The target was the energy transducer TonB from an Acetobacteraceae bacterium, possibly a single domain of it.

Target sequence: MILGTGRVEGAVSRGVTRIDQRPPTYPYESRLRNEEGTVVLVLRVGTRGQVVDVQLLTSSGYRRLDAQAMQDAWTWRFNPKVENGQPVEATVRAPVTFRLTR

Starting minibinder sequence: DERRRYMKSLKGSIHVKYFEEIIKYVKKNKKKLSKEILKDYKEFIKLYKKLQKLAKEFADGKDVEFEEVHEAFKEAWNAYLKANDKIEELKKQ

Structure prediction before any mutation:
Amino acid sequence: MILGTGRVEGAVSRGVTRIDQRPPTYPYESRLRNEEGTVVLVLRVGTRGQVVDVQLLTSSGYRRLDAQAMQDAWTWRFNPKVENGQPVEATVRAPVTFRLTR
Amino acid sequence: DERRRYMKSLKGSIHVKYFEEIIKYVKKNKKKLSKEILKDYKEFIKLYKKLQKLAKEFADGKDVEFEEVHEAFKEAWNAYLKANDKIEELKKQ
């Protein structure tokens, strides 16, 4: 287990890049309740760059934020990982940060 | 295949966990709940059933697009929140 680094070694795939860079959807009720935090997801990205699995690795502490991040992740698109000239399925860790602007 | 993987991920999601929690709660506590809460809950149930049907059809390879399932997913989640927010307020009393 590798903790406290800016990168997860070993099982984390390289060369996978997210195409859509829009900020996460902030749930309305979460804004009213001043809920903030980071959701860490583990995604499987298929050979066409589509998300084929979404799992919650680390909760933000708030169900609305966790649920929103997981729901949004299904719509994300990636450039797939390429090995030996072939697109391959890959695992991606995706932190999703929710911060209120003042 | 990709569609069946989506169905499996949806079934194991925290969303479905929360949906099942509110169903269990309402079944046990129906008499304590206002008509307004029960109306919102019934709308949630309708949308959750729609999601379940569309997700199954999608997973079975039928003529259902991912976007249709994803919209149904968002609708069910929003309906869940509407009902659940009122229930959580009741619990604070």

Every structure and effect reported here came from computational prediction, not from measurement.

The p.Lys74Ala mutant's predicted grip on the target was far looser than that of the starting sequence, which remained the parent. Binder Lys74, on helix 4, had only grazed target Gln71, yet with alanine the binder could not be placed reliably on the target. So slight a contact did not explain so large a loss.

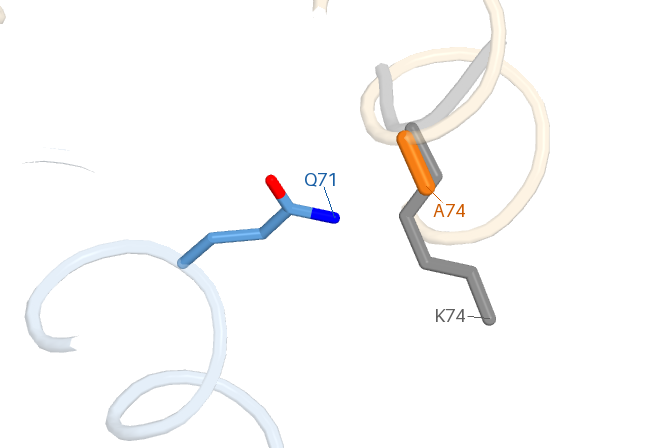
The p.Lys74Ala site, with the old side chain in gray, the new one in orange and target Gln71 in blue. Dashes in these pictures mark polar contacts in a single prediction; the text follows the consensus of the predictions, so the two can differ.

Predicted affinity for the p.Phe66Ile mutant fell sharply. Binder Phe66, on helix 4, had rested against target Trp74, and isoleucine left no dependable model of the complex. Both side chains are hydrophobic, so the size or flat face of the ring probably mattered.

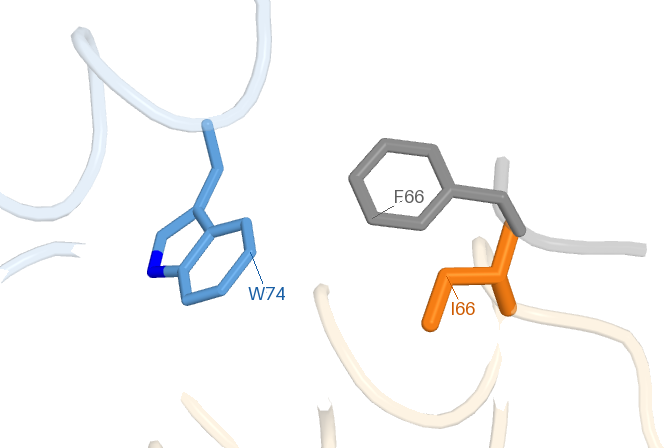
Binder p.Phe66Ile beside target Trp74.

Once p.Lys74His was made, the binder was predicted to hold the target far more loosely than the parent sequence did. A shorter, mostly neutral ring replaced the flexible, positive side chain near target Gln71, and no binding arrangement emerged clearly enough to show the cause.

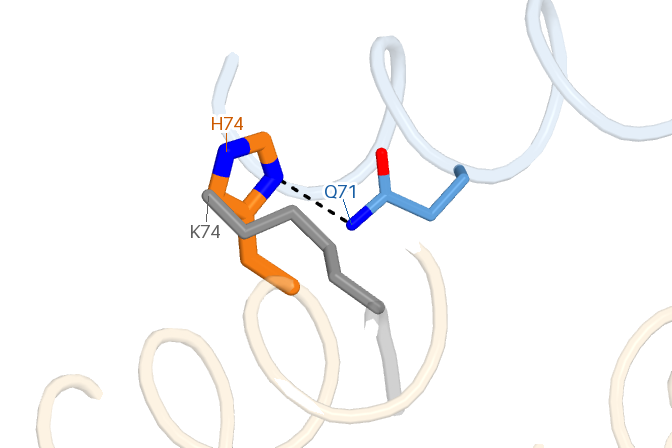
Binder p.Lys74His beside target Gln71.

For predicted binding, p.Tyr18Ile was severely detrimental. Binder Tyr18, on helix 2, had lain against target Arg63, whereas the mutant had no well-defined position on the target. Aromatic rings pair well with the flat, charged end of arginine, which a branched aliphatic group probably could not imitate.

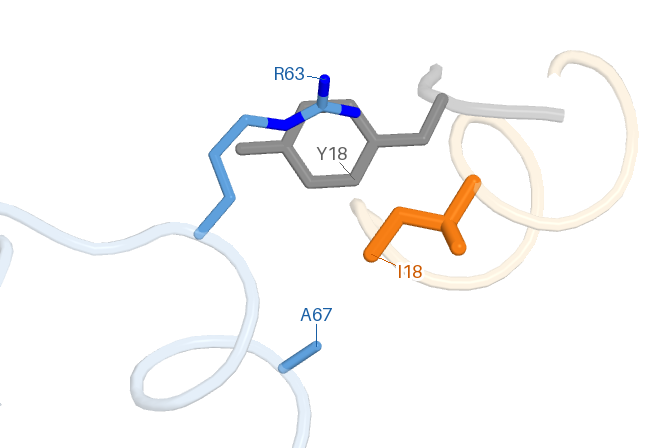
Binder p.Tyr18Ile with target Arg63 and Ala67.

With p.His15Tyr, the binder was expected to bind far worse. Binder His15, on helix 2, had hydrogen-bonded to the backbone of target Ala67 and nestled against Ala67, Met70 and Gln71. Tyrosine kept all of this except the Gln71 contact.

Elsewhere, binder Glu21 gained a salt bridge to target Arg63, but binder Glu2, Ile14 and Phe66 lost their packing against target Gln50, Asp66 and Trp74, respectively. The larger ring may have shifted how the whole binder sat.

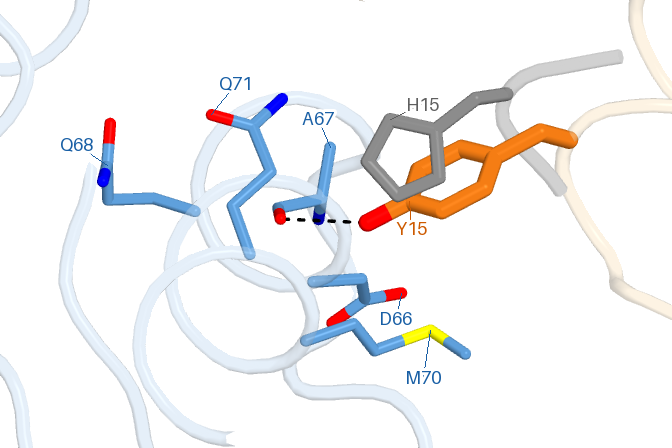
Binder p.His15Tyr among target Asp66, Ala67, Gln68, Met70 and Gln71.

The binder with p.Arg5Lys was modelled as binding far less avidly than the parent sequence. Binder Arg5, on helix 1, had leaned on target Val52 and formed a salt bridge with target Glu89, despite the nearby positive charge of target Arg44. Lysine kept the charge but gave no trustworthy complex, suggesting that arginine's reach or shape counted too.

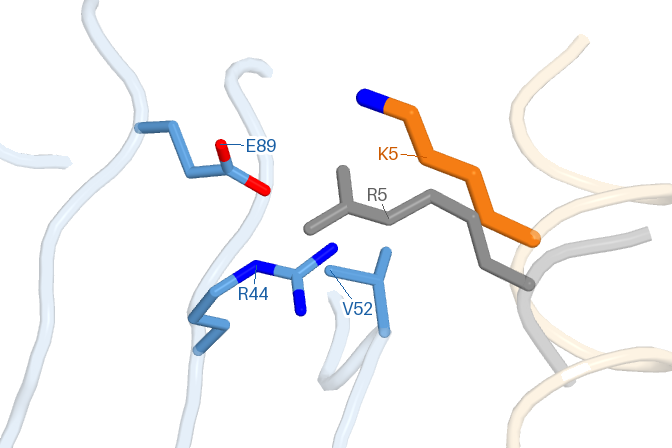
Binder p.Arg5Lys with target Arg44, Val52 and Glu89.

The p.Asn84Trp mutant's computed grip was looser than before. Binder Asn84, on helix 4, had scarcely reached target Arg63, while tryptophan settled against it. The added contact brought no net benefit, and the source of the penalty was not evident.

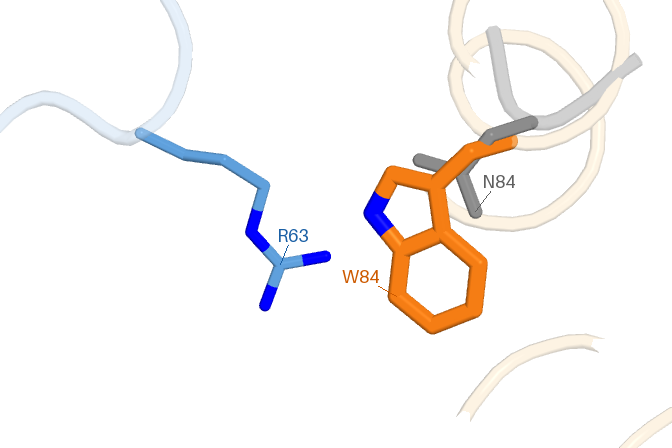
Binder p.Asn84Trp beside target Arg63.

Predicted affinity dropped steeply for p.Ser9Arg. Binder Ser9, on helix 1, had hydrogen-bonded to target Asp53 and the backbone of target Val54 while touching target Trp74. Arginine might have paired with the aspartate, but the mutant found no convincing fit. The site probably suited a small hydroxyl and lacked room for a long side chain.

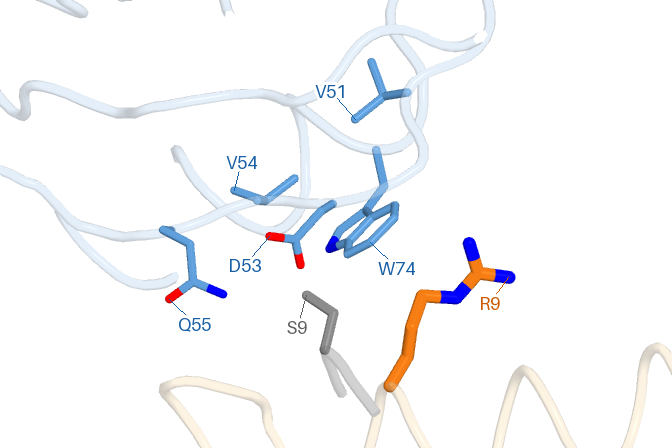
Binder p.Ser9Arg with target Val51, Asp53, Val54, Gln55 and Trp74.

Once p.Arg5Gln was made, the binder was expected to grip more loosely than the parent sequence. Glutamine gave up the salt bridge to target Glu89 and only brushed target Arg44, Val52 and Asp53, which plausibly accounted for the loss. Why it did less harm than lysine was unclear.

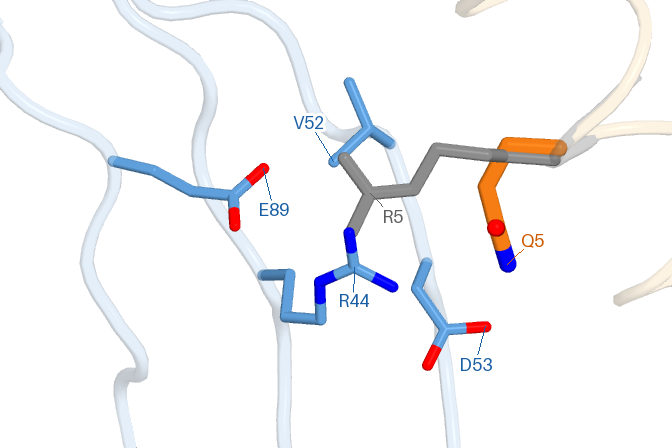
Binder p.Arg5Gln with target Arg44, Val52, Asp53 and Glu89.

For modelled binding, p.Tyr18Gln was strongly detrimental. The ring that had met target Arg63 was gone, and the binder's placement became uncertain. A polar replacement thus fared as poorly as the aliphatic one, again pointing to a need for an aromatic face.

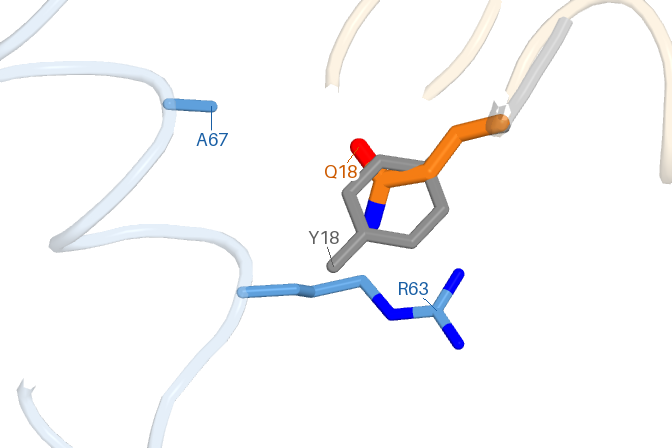
Binder p.Tyr18Gln, laid onto the parent's pose, with target Arg63 and Ala67.

With p.Phe73Tyr, the binder was predicted to bind better, and this mutant became the parent sequence. Binder Phe73, on helix 4, had pressed against target Gln71. Tyrosine preserved that contact and added a hydrogen bond to Gln71 through its own backbone. Since the new hydroxyl did not make that bond, it may have helped indirectly, by adjusting how the helix sat.

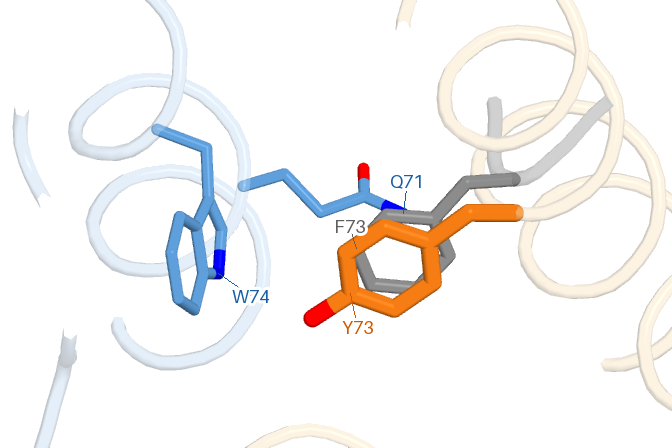
Binder p.Phe73Tyr with target Gln71 and Trp74.

The binder with p.Tyr18Gln, now alongside Tyr73, was computed to bind far less avidly than its parent. Removing the ring beside target Arg63 again left no credible complex. The gain on helix 4 did not make up for this change on helix 2.

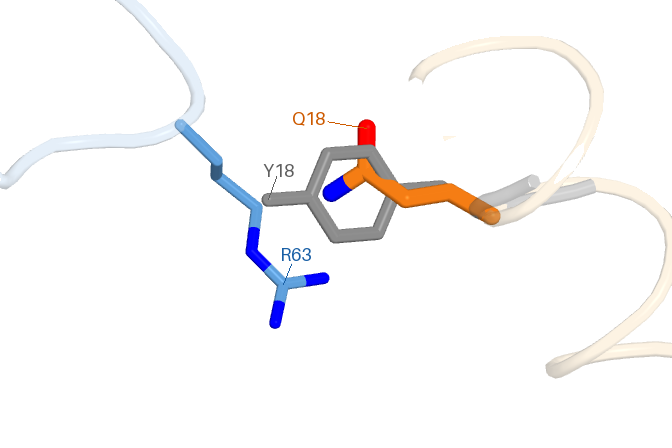
Binder p.Tyr18Gln, superimposed on the parent's pose, beside target Arg63.

The p.Glu2Asp mutant's predicted grip was tighter than before, and the mutation joined p.Phe73Tyr in the parent sequence. Binder Glu2, on helix 1, had hydrogen-bonded to target Gln50 and touched both it and Val52. Aspartate kept the Gln50 contacts, let go of Val52 and formed a salt bridge with target Arg48. Binder Ser9 also gained packing against target Asp53.

Glutamate had made the same bridge in the starting model, though not in the Tyr73 parent. The shorter acid may simply have held its charge in a better place.

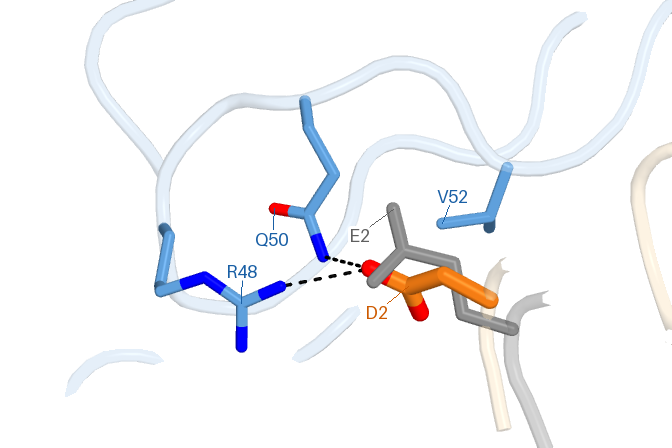
Binder p.Glu2Asp with target Arg48, Gln50 and Val52.

Predicted affinity for p.Tyr80Gln went down a long way. Binder Tyr80, on helix 4, had hydrogen-bonded to target Arg63, which glutamine hardly reached. Binder Ile14 also lost contact with target Leu56, and the backbone bond from binder Tyr73 to target Gln71 disappeared. Glutamine can form hydrogen bonds, but it probably lacked the length and rigidity needed here.

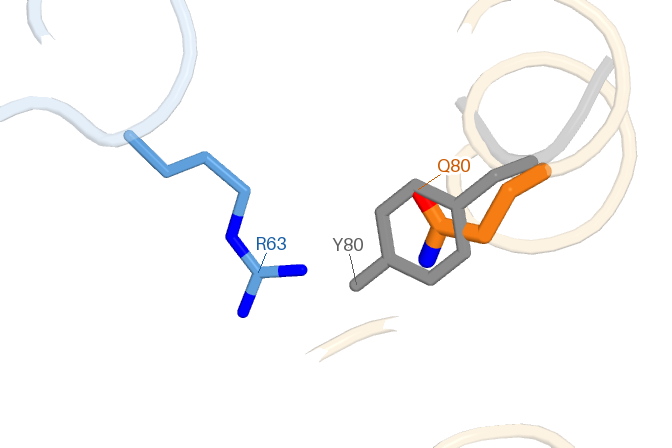
Binder p.Tyr80Gln beside target Arg63.

Once p.Asp2Phe was made, the modelled hold on the target was looser than that of the parent sequence. Phenylalanine lay against target Val52 and Trp74 but gave up the salt bridge to target Arg48 and the hydrogen bond to target Gln50. Hydrophobic contact appeared to be a poor trade for those polar links.

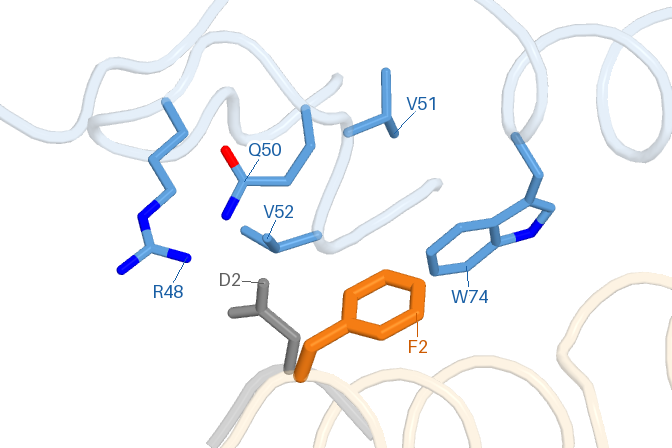
Binder p.Asp2Phe with target Arg48, Gln50, Val51, Val52 and Trp74.

For computed binding, p.Phe66Ser was highly detrimental. A small polar group replaced the ring that had met target Trp74, and the complex could no longer be modelled with assurance. Together with the isoleucine result, this suggested a preference for an aromatic side chain.

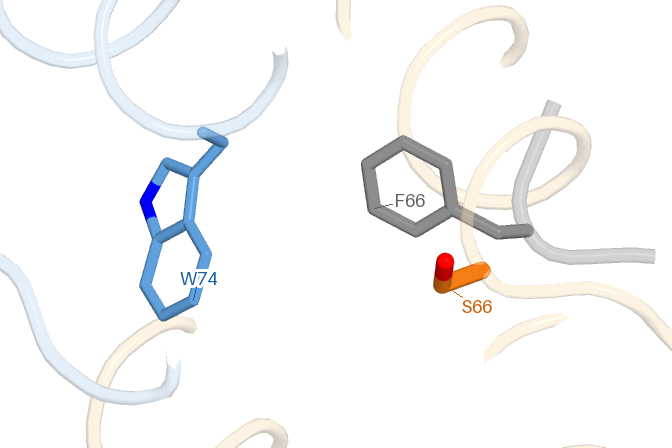
Binder p.Phe66Ser beside target Trp74.

With p.Lys74Asn, the binder was predicted to bind much worse. Asparagine hydrogen-bonded to target Gln71, which lysine had only skimmed, and binder His15 gained a bond to the same residue. Meanwhile, binder Tyr73 lost its backbone bond to Gln71, and binder Ser9 lost its packing against target Asp53. That rearrangement may have been costly, but the similar losses with alanine and histidine hinted that lysine's charge or length mattered in a way the contacts did not show.

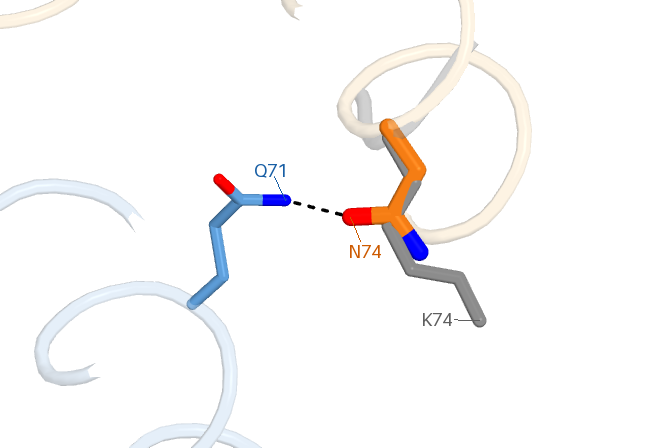
Binder p.Lys74Asn beside target Gln71.

The binder with p.Asp85Gln was expected to bind much less avidly than the parent sequence. Binder Asp85, on helix 4, had formed salt bridges with target Arg33 and Arg64, and neutral glutamine left the binding mode unresolved. This basic patch probably needed a negative partner.

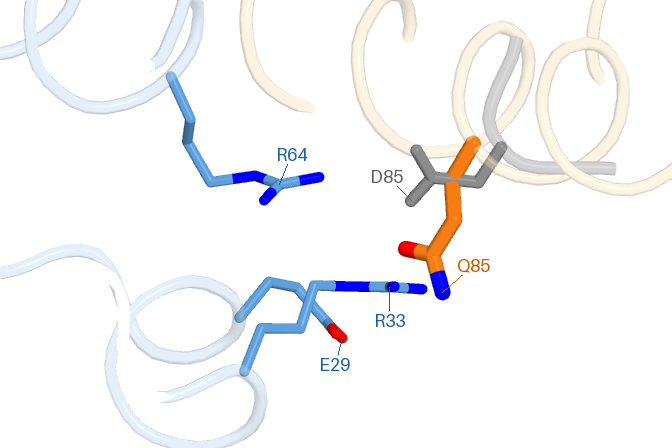
Binder p.Asp85Gln with target Glu29, Arg33 and Arg64.

The p.Tyr18Trp mutant's predicted grip was tighter than before, and the mutation was carried forward. Tryptophan kept tyrosine's contact with target Arg63 and extended to target Leu56, consistent with a site that favored a broad aromatic surface.

Binder Glu21 gained a salt bridge to target Arg63, and new hydrogen bonds joined the backbone of binder Ser9 to target Gln55 and binder His70 to the backbone of target Gln71. In exchange, binder Ile14 drew away from target Asp66 and Ala67, and binder His15 lost its bond to the Ala67 backbone. The benefit may therefore have come partly from a wider resettling of the interface.

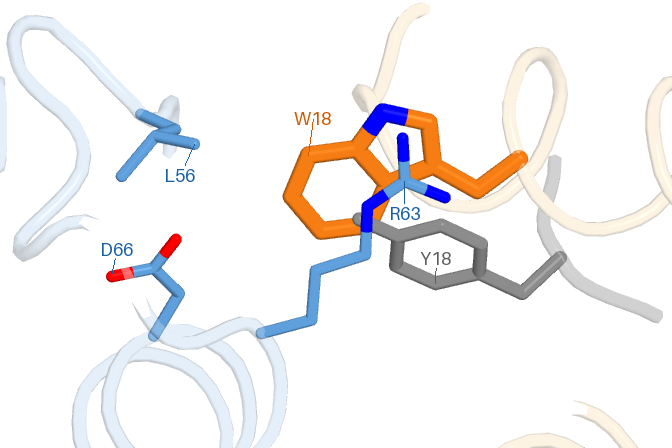
Binder p.Tyr18Trp with target Leu56, Arg63 and Asp66.

The best design overall combined p.Glu2Asp, p.Tyr18Trp and p.Phe73Tyr. It was predicted to bind far better than the starting sequence, and its interface was modelled with confidence.

Final sequence: DDRRRYMKSLKGSIHVKWFEEIIKYVKKNKKKLSKEILKDYKEFIKLYKKLQKLAKEFADGKDVEFEEVHEAYKEAWNAYLKANDKIEELKKQ

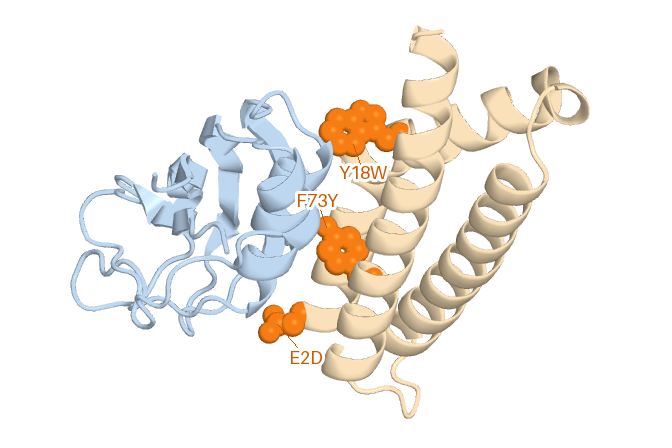
The whole final complex, with the target in pale blue, the binder in pale orange and the side chains of binder Asp2, Trp18 and Tyr73 as orange spheres.

On binder helix 1, the predictions favored closely fitted polar side chains: a short acid at position 2 for target Arg48 and Gln50, arginine at 5 for target Glu89, and a small hydroxyl at 9 for the target strand from Asp53 to Gln55. Around target Arg63, they favored a large aromatic at binder position 18 and tyrosine at 80, with an acid at 85 for target Arg33 and Arg64. Facing target Gln71, tyrosine was preferred to phenylalanine at binder position 73, although only its packing persisted in the final model.

The predictions also favored keeping binder Lys74, Phe66 and His15, even though the lysine began with only a marginal contact and the other two were not among the final contacts. Binder Tyr6, Ile14, Glu21, His70, Trp77 and Leu81 helped form the final interface but were never mutated, so their preferences remained unknown.

The changes to avoid, by these predictions, were removing the rings at binder positions 18, 66 and 80, neutralizing the acids at 2 and 85, and adding bulk at 9, 15 and 84. Neither a conserved charge, as with lysine at 5, nor a new contact, as with asparagine at 74, was enough to preserve predicted affinity.